Side-chain swaps in a minibinder against a CopG family protein

Our target was a CopG family ribbon-helix-helix protein from Nitrososphaeraceae: MKTATKRRKSATEGVTFRLPSDNLEQLCKEAETRQISVNTLVNQIVNEHLDWHLYAAQAKLYYVPKPFISRVLEKFTEQQLSELAEASAKKDFVDIGLLLRGEFTMSSFLSILENWSRISDIPYRAEEIENTQKIIIEHNMGSKYSYLFKEIYRLLLENSFETKAKFDITDNTIVLTFDQGARPLEKETEC

We began with this 89-residue minibinder: MEDIDVDALDGLYRRVLLRDRDDDGTRYRILAYSEDEDMDPEDNSDEYIYLVLEKLVGEDEWEVVRAVRALGRNSRYVTLLLRRAIDER

Predicted structure:
Amino acid sequence: MKTATKRRKSATEGVTFRLPSDNLEQLCKEAETRQISVNTLVNQIVNEHLDWHLYAAQAKLYYVPKPFISRVLEKFTEQQLSELAEASAKKDFVDIGLLLRGEFTMSSFLSILENWSRISDIPYRAEEIENTQKIIIEHNMGSKYSYLFKEIYRLLLENSFETKAKFDITDNTIVLTFDQGARPLEKETEC
Amino acid sequence: MEDIDVDALDGLYRRVLLRDRDDDGTRYRILAYSEDEDMDPEDNSDEYIYLVLEKLVGEDEWEVVRAVRALGRNSRYVTLLLRRAIDER
């Protein structure tokens, strides 16, 4: 292919695996519960592993209960959260992004944001109208969570992408809006 | 990870992996260079990739801070090391 890959279903190849029969039975039951084929379910599991879990442990990510994090964040003032955001965005989140994707560009940042939301069962929507991107994250983890992550996203967008975004936050939602005219292409490639 | 001479990078495909700033506002970037136009380190894990940390010193004028060669499978780790050098100077 000399140009970008056209819109098509991924090429597939067949492979035969032998699975423990108890595991196969449970996969079949789960697929039936979800009203999808076993083949679809297995592909979802593989994609999630290759897109996220393979790298998440290296990036020092691990699971904590959402209500616990919410309670921890409630103990801090907004000023303390701003200070935490400045320290974390510079040191931690760029490093996490590099480990998860091998690069930290607007495209990889948005990919991480969407996948993190999906893995965390956080409703995520993205709308693009002409040059404007709007992202809506319905986290339901409280106003301190909204404030902290709005500050982290703002700092990442400004420092790494030279992009200013408008943020609208509530107790349960972060909305960020920015012009894609300032965004880099998915990957900058020069010969 | 091996230090390299940036003159050896002529003719290679390049991609910007990261743009960042230090505490003083100085702009940096990390570039990947490869003989393969696609530059997918996971697909080419036993092949070399070349990683360059540069800082902006003038209008569109970049000074090489560090240039290294790594195997594709180590690309993410080496990129992280270069990124951390921005903070340590």

The site centred on a target helix bearing Lys90, Val94, Asp95, Leu98 and Leu99, and on the following loop, Gly102 to Phe104. The binder's helix lay against that helix and reached target Tyr55, while its first strand ran beside the loop. Every structure and outcome here came from a structure prediction model, not from measurement, and real binding may differ.

1. We start with Tyr13→Phe/Glu42→Phe/Asn44→Leu/Ser75→Arg, which came out far behind the starting design in the prediction. Binder Glu42 had hydrogen-bonded to target Tyr55, which phenylalanine's side chain cannot do, and Tyr13 had grazed target Glu190. The other two had no regular partners. The mutant could not be placed reliably, so the lost bond was only one possible cause.

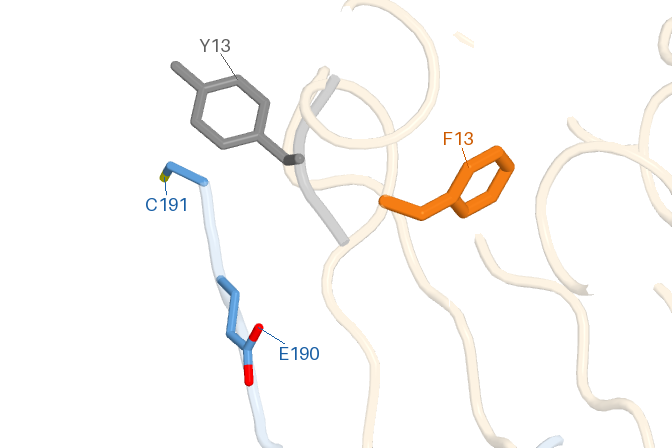
Tyr13→Phe, laid onto the earlier pose, with the old side chain gray, the new one orange, and target Glu190 and Cys191 blue. These views use one predicted model apiece and draw its polar contacts as dashes; a bond that most other predictions lack is treated as absent in the text.

2. Leu31→Tyr/Leu80→Ile scored about level with the starting design and was not kept. Position 31, on the binder's second strand, made no lasting contact either way. On the helix, Leu80 had rested against target Asp95 and Leu99, and isoleucine reached Leu98 as well. The site apparently accepted either hydrophobic shape.

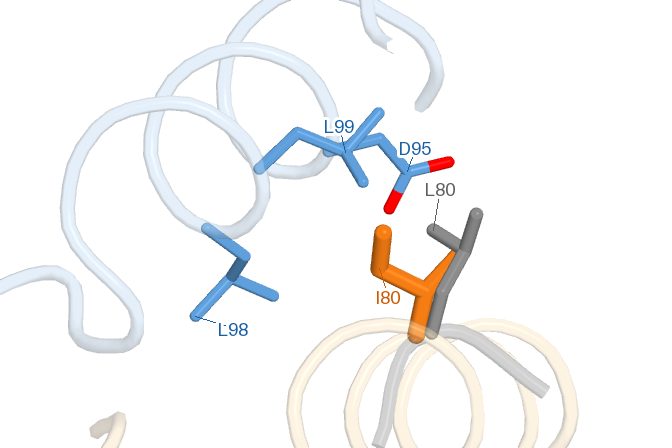
Leu80→Ile beside target Asp95, Leu98 and Leu99.

3. Val16→Leu/Leu81→Ala was a better predicted binder and became the best design so far. On the first strand, Val16 had only skimmed target Glu103 and Thr105, whereas the longer leucine lay against target Glu186. Helix position 81 had no steady partner before or after. The binder moved, bringing its Tyr77 onto target Gln58 and Leu99, although its Arg21 lost a salt bridge to target Glu162. The new seating may have mattered, and either swap could have caused it.

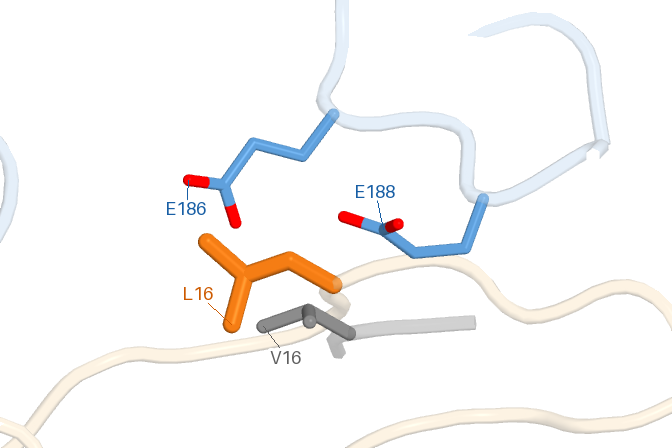
Val16→Leu with target Glu186 and Glu188.

4. Arg76→Thr, alone, was predicted to be harmful and was dropped. This helix arginine had leaned on target Tyr55 and hydrogen-bonded to the backbone of target Leu99. Threonine touched Leu99 but made neither interaction, and the binder shifted, parting its Arg14 from target Glu188. Threonine was probably too short to stand in for arginine's long stem and hydrogen-bonding tip.

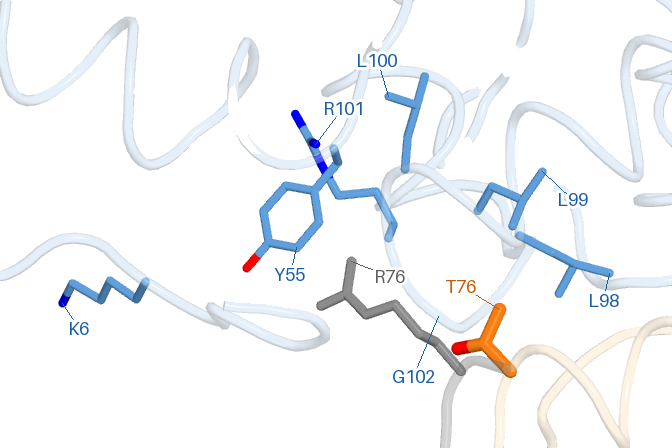
Arg76→Thr among target residues including Tyr55, Leu99 and Leu100.

5. With Asp87→Leu/Glu88→Asp, the mutant scored above the best design so far and replaced it. Both swaps were on the binder's helix. Asp87 had brushed target Lys91; in an adjusted pose, leucine settled against target Lys90. Lysine has a hydrocarbon stem beneath its charge, which plausibly suited leucine. Position 88 had no regular contact, though it may have contributed indirectly.

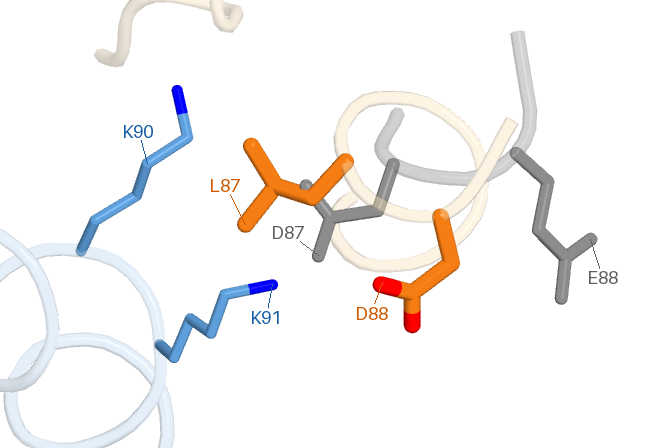
Asp87→Leu/Glu88→Asp near target Lys90 and Lys91.

6. Asp43→Glu/Leu80→Asp gave a far poorer predicted binder, with no trustworthy placement. Loop residue Asp43 had lacked a stable partner, but binder Leu80 had sat against target Asp95 and Leu99. Aspartate there would put a negative charge beside another one and against a greasy surface, which made it the likelier culprit.

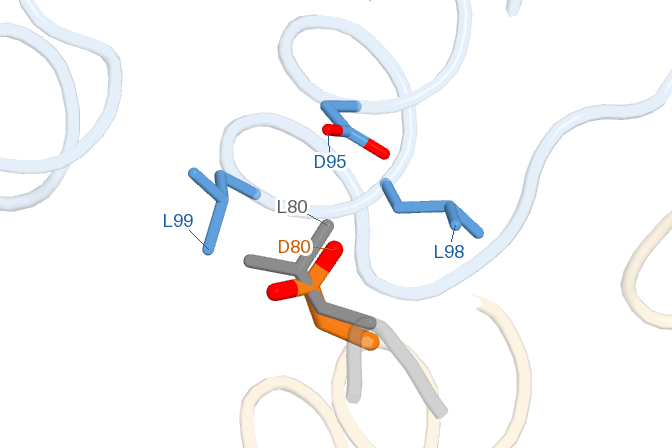
Leu80→Asp with target Asp95, Leu98 and Leu99.

7. Asp7→Ser/Leu31→Tyr was predicted to be harmless, but brought no gain and was left behind. Neither the binder's loop position 7 nor its strand position 31 engaged the target consistently, before or after. Removing a charge and adding a ring evidently mattered little there.

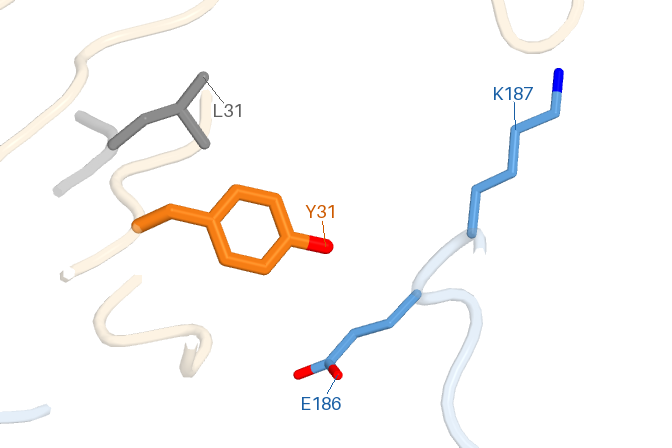
Leu31→Tyr with target Glu186 and Lys187.

8. Asp23→Gln/Pro41→Phe/Glu42→Tyr/Thr79→Ile scored below the best design so far. In the binder's loops, neutral Gln23 gave up the salt bridge to target Lys90. Pro41 had nestled against target Gly102 and Glu103, and Glu42 against target Arg101, but their aromatic replacements hardly met the target. Helix position 79 kept its contact with target Leu98. The loop losses seemed the likely explanation, with no single swap isolated.

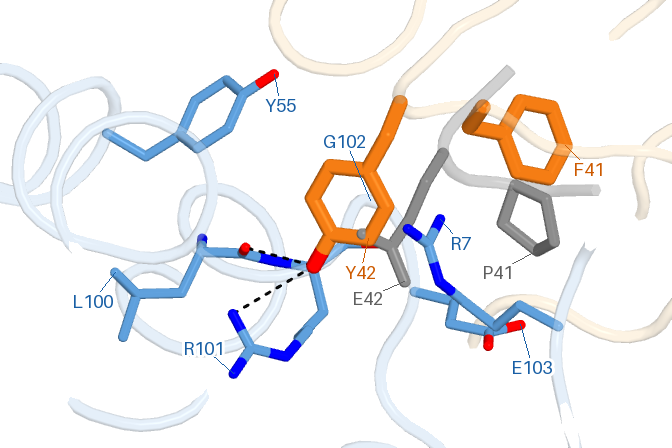
Pro41→Phe/Glu42→Tyr with target residues including Arg101, Gly102 and Glu103.

9. Leu18→Met/Asp22→Asn/Arg27→Ser/Arg83→Leu came out far behind in the prediction. Helix residue Arg83 had paired with target Asp95, hydrogen-bonded to the Lys90 backbone and lain across Val94 and Leu98. Leucine managed only glancing contact. On the strands, Ser27 lost the salt bridge to target Glu162, and position 18 moved from target Val94 and Phe104 to Leu98. Binder Arg89 took over the bonds to Lys90 and Asp95 in the altered pose, but apparently could not make up the losses.

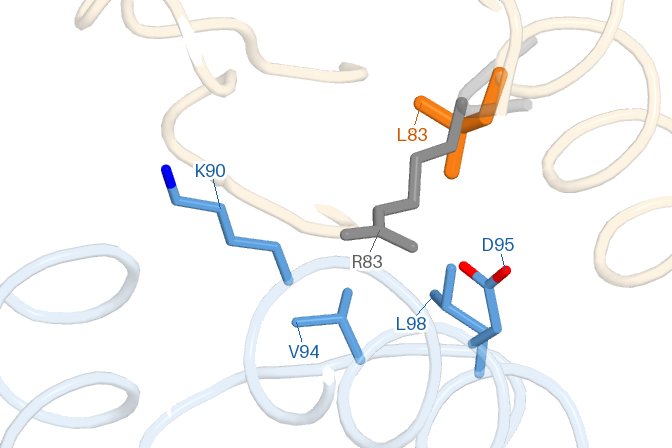
Arg83→Leu beside target Lys90, Val94, Asp95 and Leu98.

10. Asp20→Phe/Leu31→Tyr/Ile49→Val/Asn74→Ala came out ahead in the prediction, and all four swaps were carried forward. None of the new residues, three on strands and one on the helix, touched the target steadily, so their own contacts did not explain it. The effect may have been indirect. The binder resettled, its Asn44 hydrogen-bonding to target Tyr55, its Leu80 reaching target Leu98 and its Arg83 bonding to the target's Lys91 backbone, while its Leu18 eased off target Phe104.

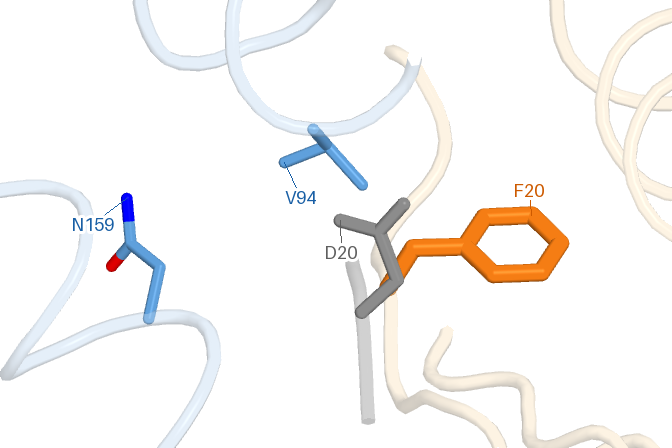
Asp20→Phe with target Val94 and Asn159.

11. Arg15→Tyr/Arg76→Thr scored far below this new design. On the first strand, tyrosine could not continue Arg15's salt bridge to target Glu103. Thr76 lay against target Leu98 and Leu99, but lacked arginine's backbone hydrogen bonds and its contact with target Tyr55. Binder Pro41 and Glu42 also lost their hold as the pose changed. Threonine had already been unfavorable alone, and the broken charge pair probably added to the damage.

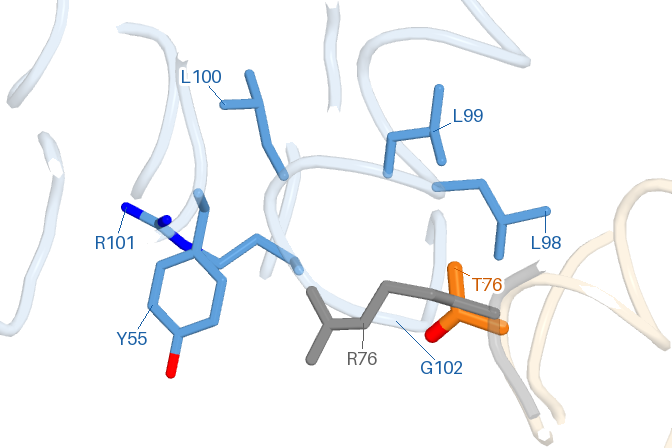
Arg76→Thr with target Tyr55 and Leu98 through Gly102.

12. Leu18→Ile/Arg19→Lys/Asp23→Asn/Tyr77→Arg was predicted to be very harmful. Strand residue Ile18 gained firmer contact with target Leu98 and Phe104, while Lys19 lost only a faint touch on target Ser160. Uncharged Asn23, however, released target Lys90. On the helix, Tyr77 had hydrogen-bonded to target Gln58 and rested on Leu99, and arginine did neither. Those losses presumably outweighed the added packing.

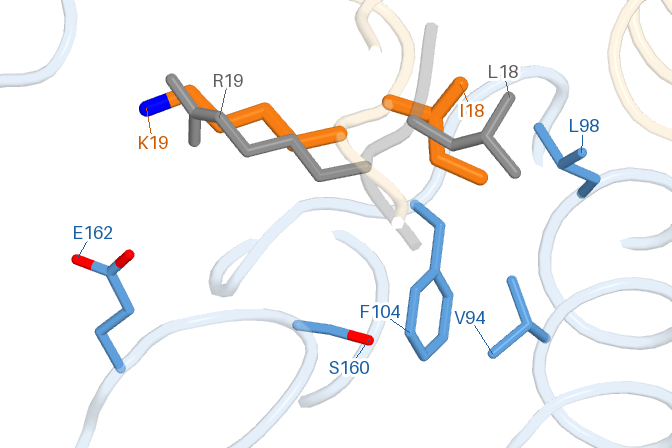
Leu18→Ile/Arg19→Lys with target Val94, Leu98, Phe104, Ser160 and Glu162.

13. Leu17→Met/Asp23→Arg/Arg27→Ala/Arg84→Ala made a much poorer predicted binder. Strand residue Met17 preserved the main-chain hydrogen bond to target Phe104, but not leucine's contact with target Glu103. Reversing the charge at binder position 23 broke the pair with target Lys90. The alanines relieved like-charge encounters with target Lys187 and Lys91, yet Ala84 also surrendered a salt bridge to target Asp95. The lost attractions may have counted for more than that relief.

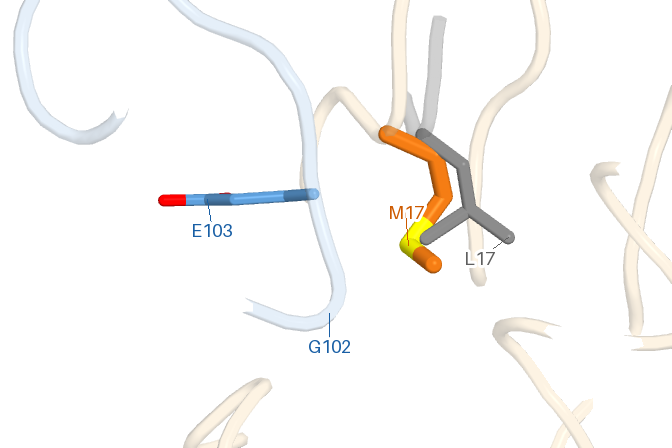
Leu17→Met beside target Gly102 and Glu103.

14. Asp7→Ser, by itself, left the prediction essentially unchanged and was not adopted. Neither side chain at this loop position had a regular target partner. Binder Tyr13 picked up a contact with target Thr189, to no evident benefit.

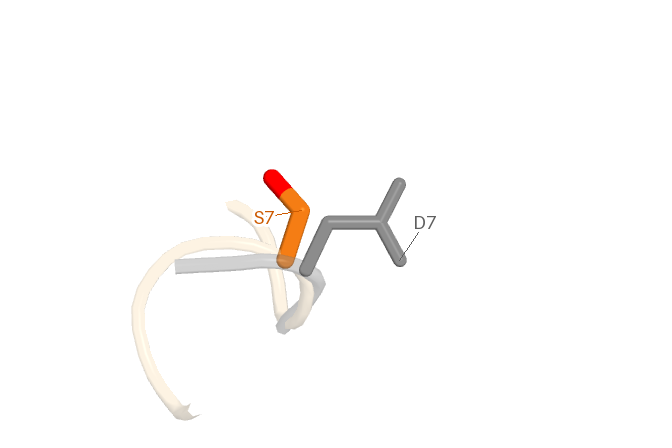
Asp7→Ser, with the old binder laid onto the new pose and no target residue near enough to draw.

15. Leu80→Ile, by itself, was predicted to be helpful and gave us a new best design so far. Leucine had touched target Asp95, Leu98 and Leu99, whereas isoleucine kept only the leucines. Binder Leu18 also reached target Leu98, although Arg76 and Arg83 shed contacts with target Gly102 and Lys91, respectively. Isoleucine branches nearer the backbone and perhaps fitted this hydrophobic patch more neatly. In mutant 2, alongside Leu31→Tyr, it had brought no gain, so its value seemed to depend on the surrounding design.

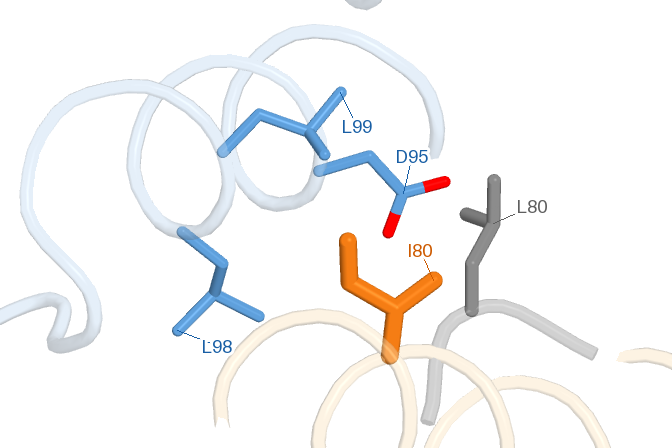
Leu80→Ile with target Asp95, Leu98 and Leu99.

16. Arg14→Asn/Arg76→Leu fell far behind in the prediction. Strand residue Arg14 had only grazed target Glu188, and asparagine found no partner. Leu76 lay against target Leu98, Leu99 and Gly102, but abandoned Tyr55 and could not hydrogen-bond to the Leu99 backbone. Binder Leu17 and Pro41 lost packing against the target loop. Taken with the threonine mutants, this suggested that nonpolar contact alone could not replace Arg76.

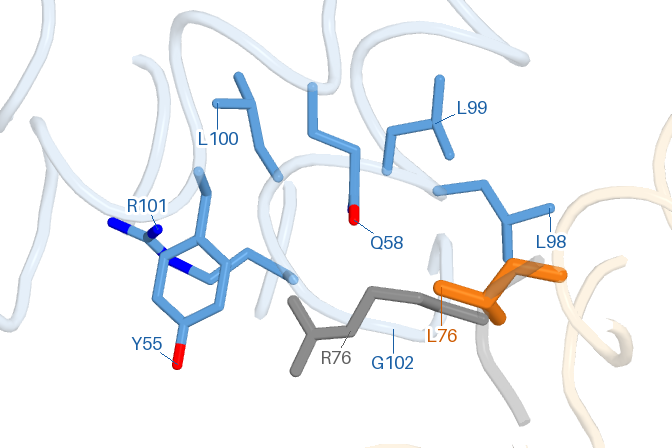
Arg76→Leu with target Tyr55, Gln58 and Leu98 through Gly102.

17. Arg15→Gln/Arg21→Lys/Tyr77→Gly/Leu87→Gln scored far below the best design so far. Gln15 reduced the salt bridge with target Glu103 to a hydrogen bond. Gly77 removed the contacts with target Gln58 and Leu99, and glycine also tends to loosen a helix. Binder positions 21 and 87 stayed at the fringe, while Asn44 let go of target Tyr55. The swaps at 15 and 77 were the natural suspects, though neither was tested alone.

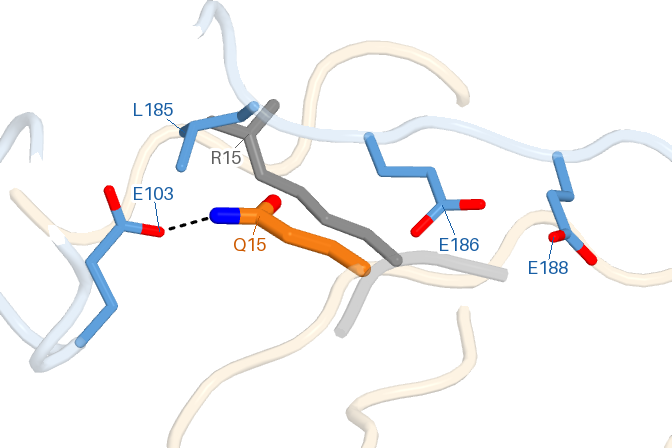
Arg15→Gln with target Glu103, Leu185, Glu186 and Glu188.

18. Asn44→Ser/Ile80→Leu was a poorer predicted binder and was set aside. The shorter serine in the binder's loop lost the hydrogen bond to target Tyr55. Leu80 again touched target Asp95 as well as Leu98 and Leu99. This undid the favorable swap of mutant 15, so serine's share of the decline remained uncertain.

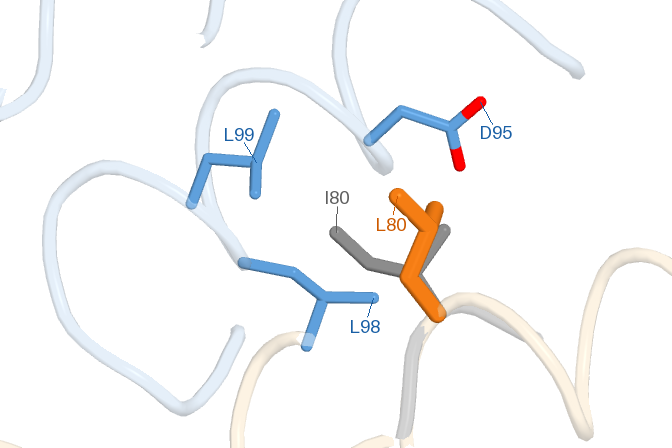
Ile80→Leu beside target Asp95, Leu98 and Leu99.

The overall best was mutant 15, a far better predicted binder than the starting design, with a confidently modelled interface. It carried Val16→Leu/Asp20→Phe/Leu31→Tyr/Ile49→Val/Asn74→Ala/Leu80→Ile/Leu81→Ala/Asp87→Leu/Glu88→Asp.

Here is its sequence: MEDIDVDALDGLYRRLLLRFRDDDGTRYRIYAYSEDEDMDPEDNSDEYVYLVLEKLVGEDEWEVVRAVRALGRASRYVTIALRRAILDR

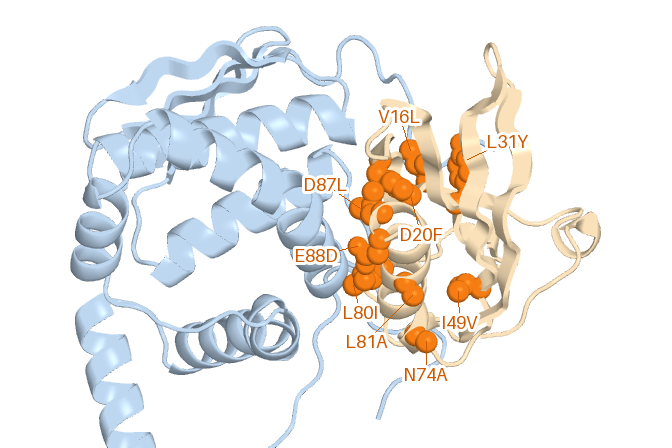
The whole final complex, with the target pale blue, the binder pale orange and the side chains that differ from the start as orange spheres.

So what did this target want? The predictions favored a binder helix that covered target Leu98 and Leu99 with Tyr77, Thr79 and a hydrophobic residue at 80, preferably isoleucine in the final setting. Around that patch they favored long, hydrogen-bonding side chains: Arg76 for target Tyr55 and the Leu99 backbone, Tyr77 for target Gln58, and Arg83 and Arg84 for target Asp95.

Beyond the helix, the favored design joined the backbone of Leu17 to target Phe104 and set Leu18 on target Leu98. It matched charges, with Arg15 facing target Glu103, Arg19 and Arg27 facing target Glu162, and Asp23 facing target Lys90. Its Pro41, Glu42 and Asn44 held target Arg101 to Glu103 and Tyr55.

The predictions argued against shortening Arg76 and, less directly because those swaps came in groups, against an acid at 80, aromatic rings at 41 and 42, removing Tyr77 or breaking the charge pairs of Arg15, Asp23 and Arg83. They also favored some combinations that made little direct contact but reseated the binder, so a swap was best judged by the whole modelled interface.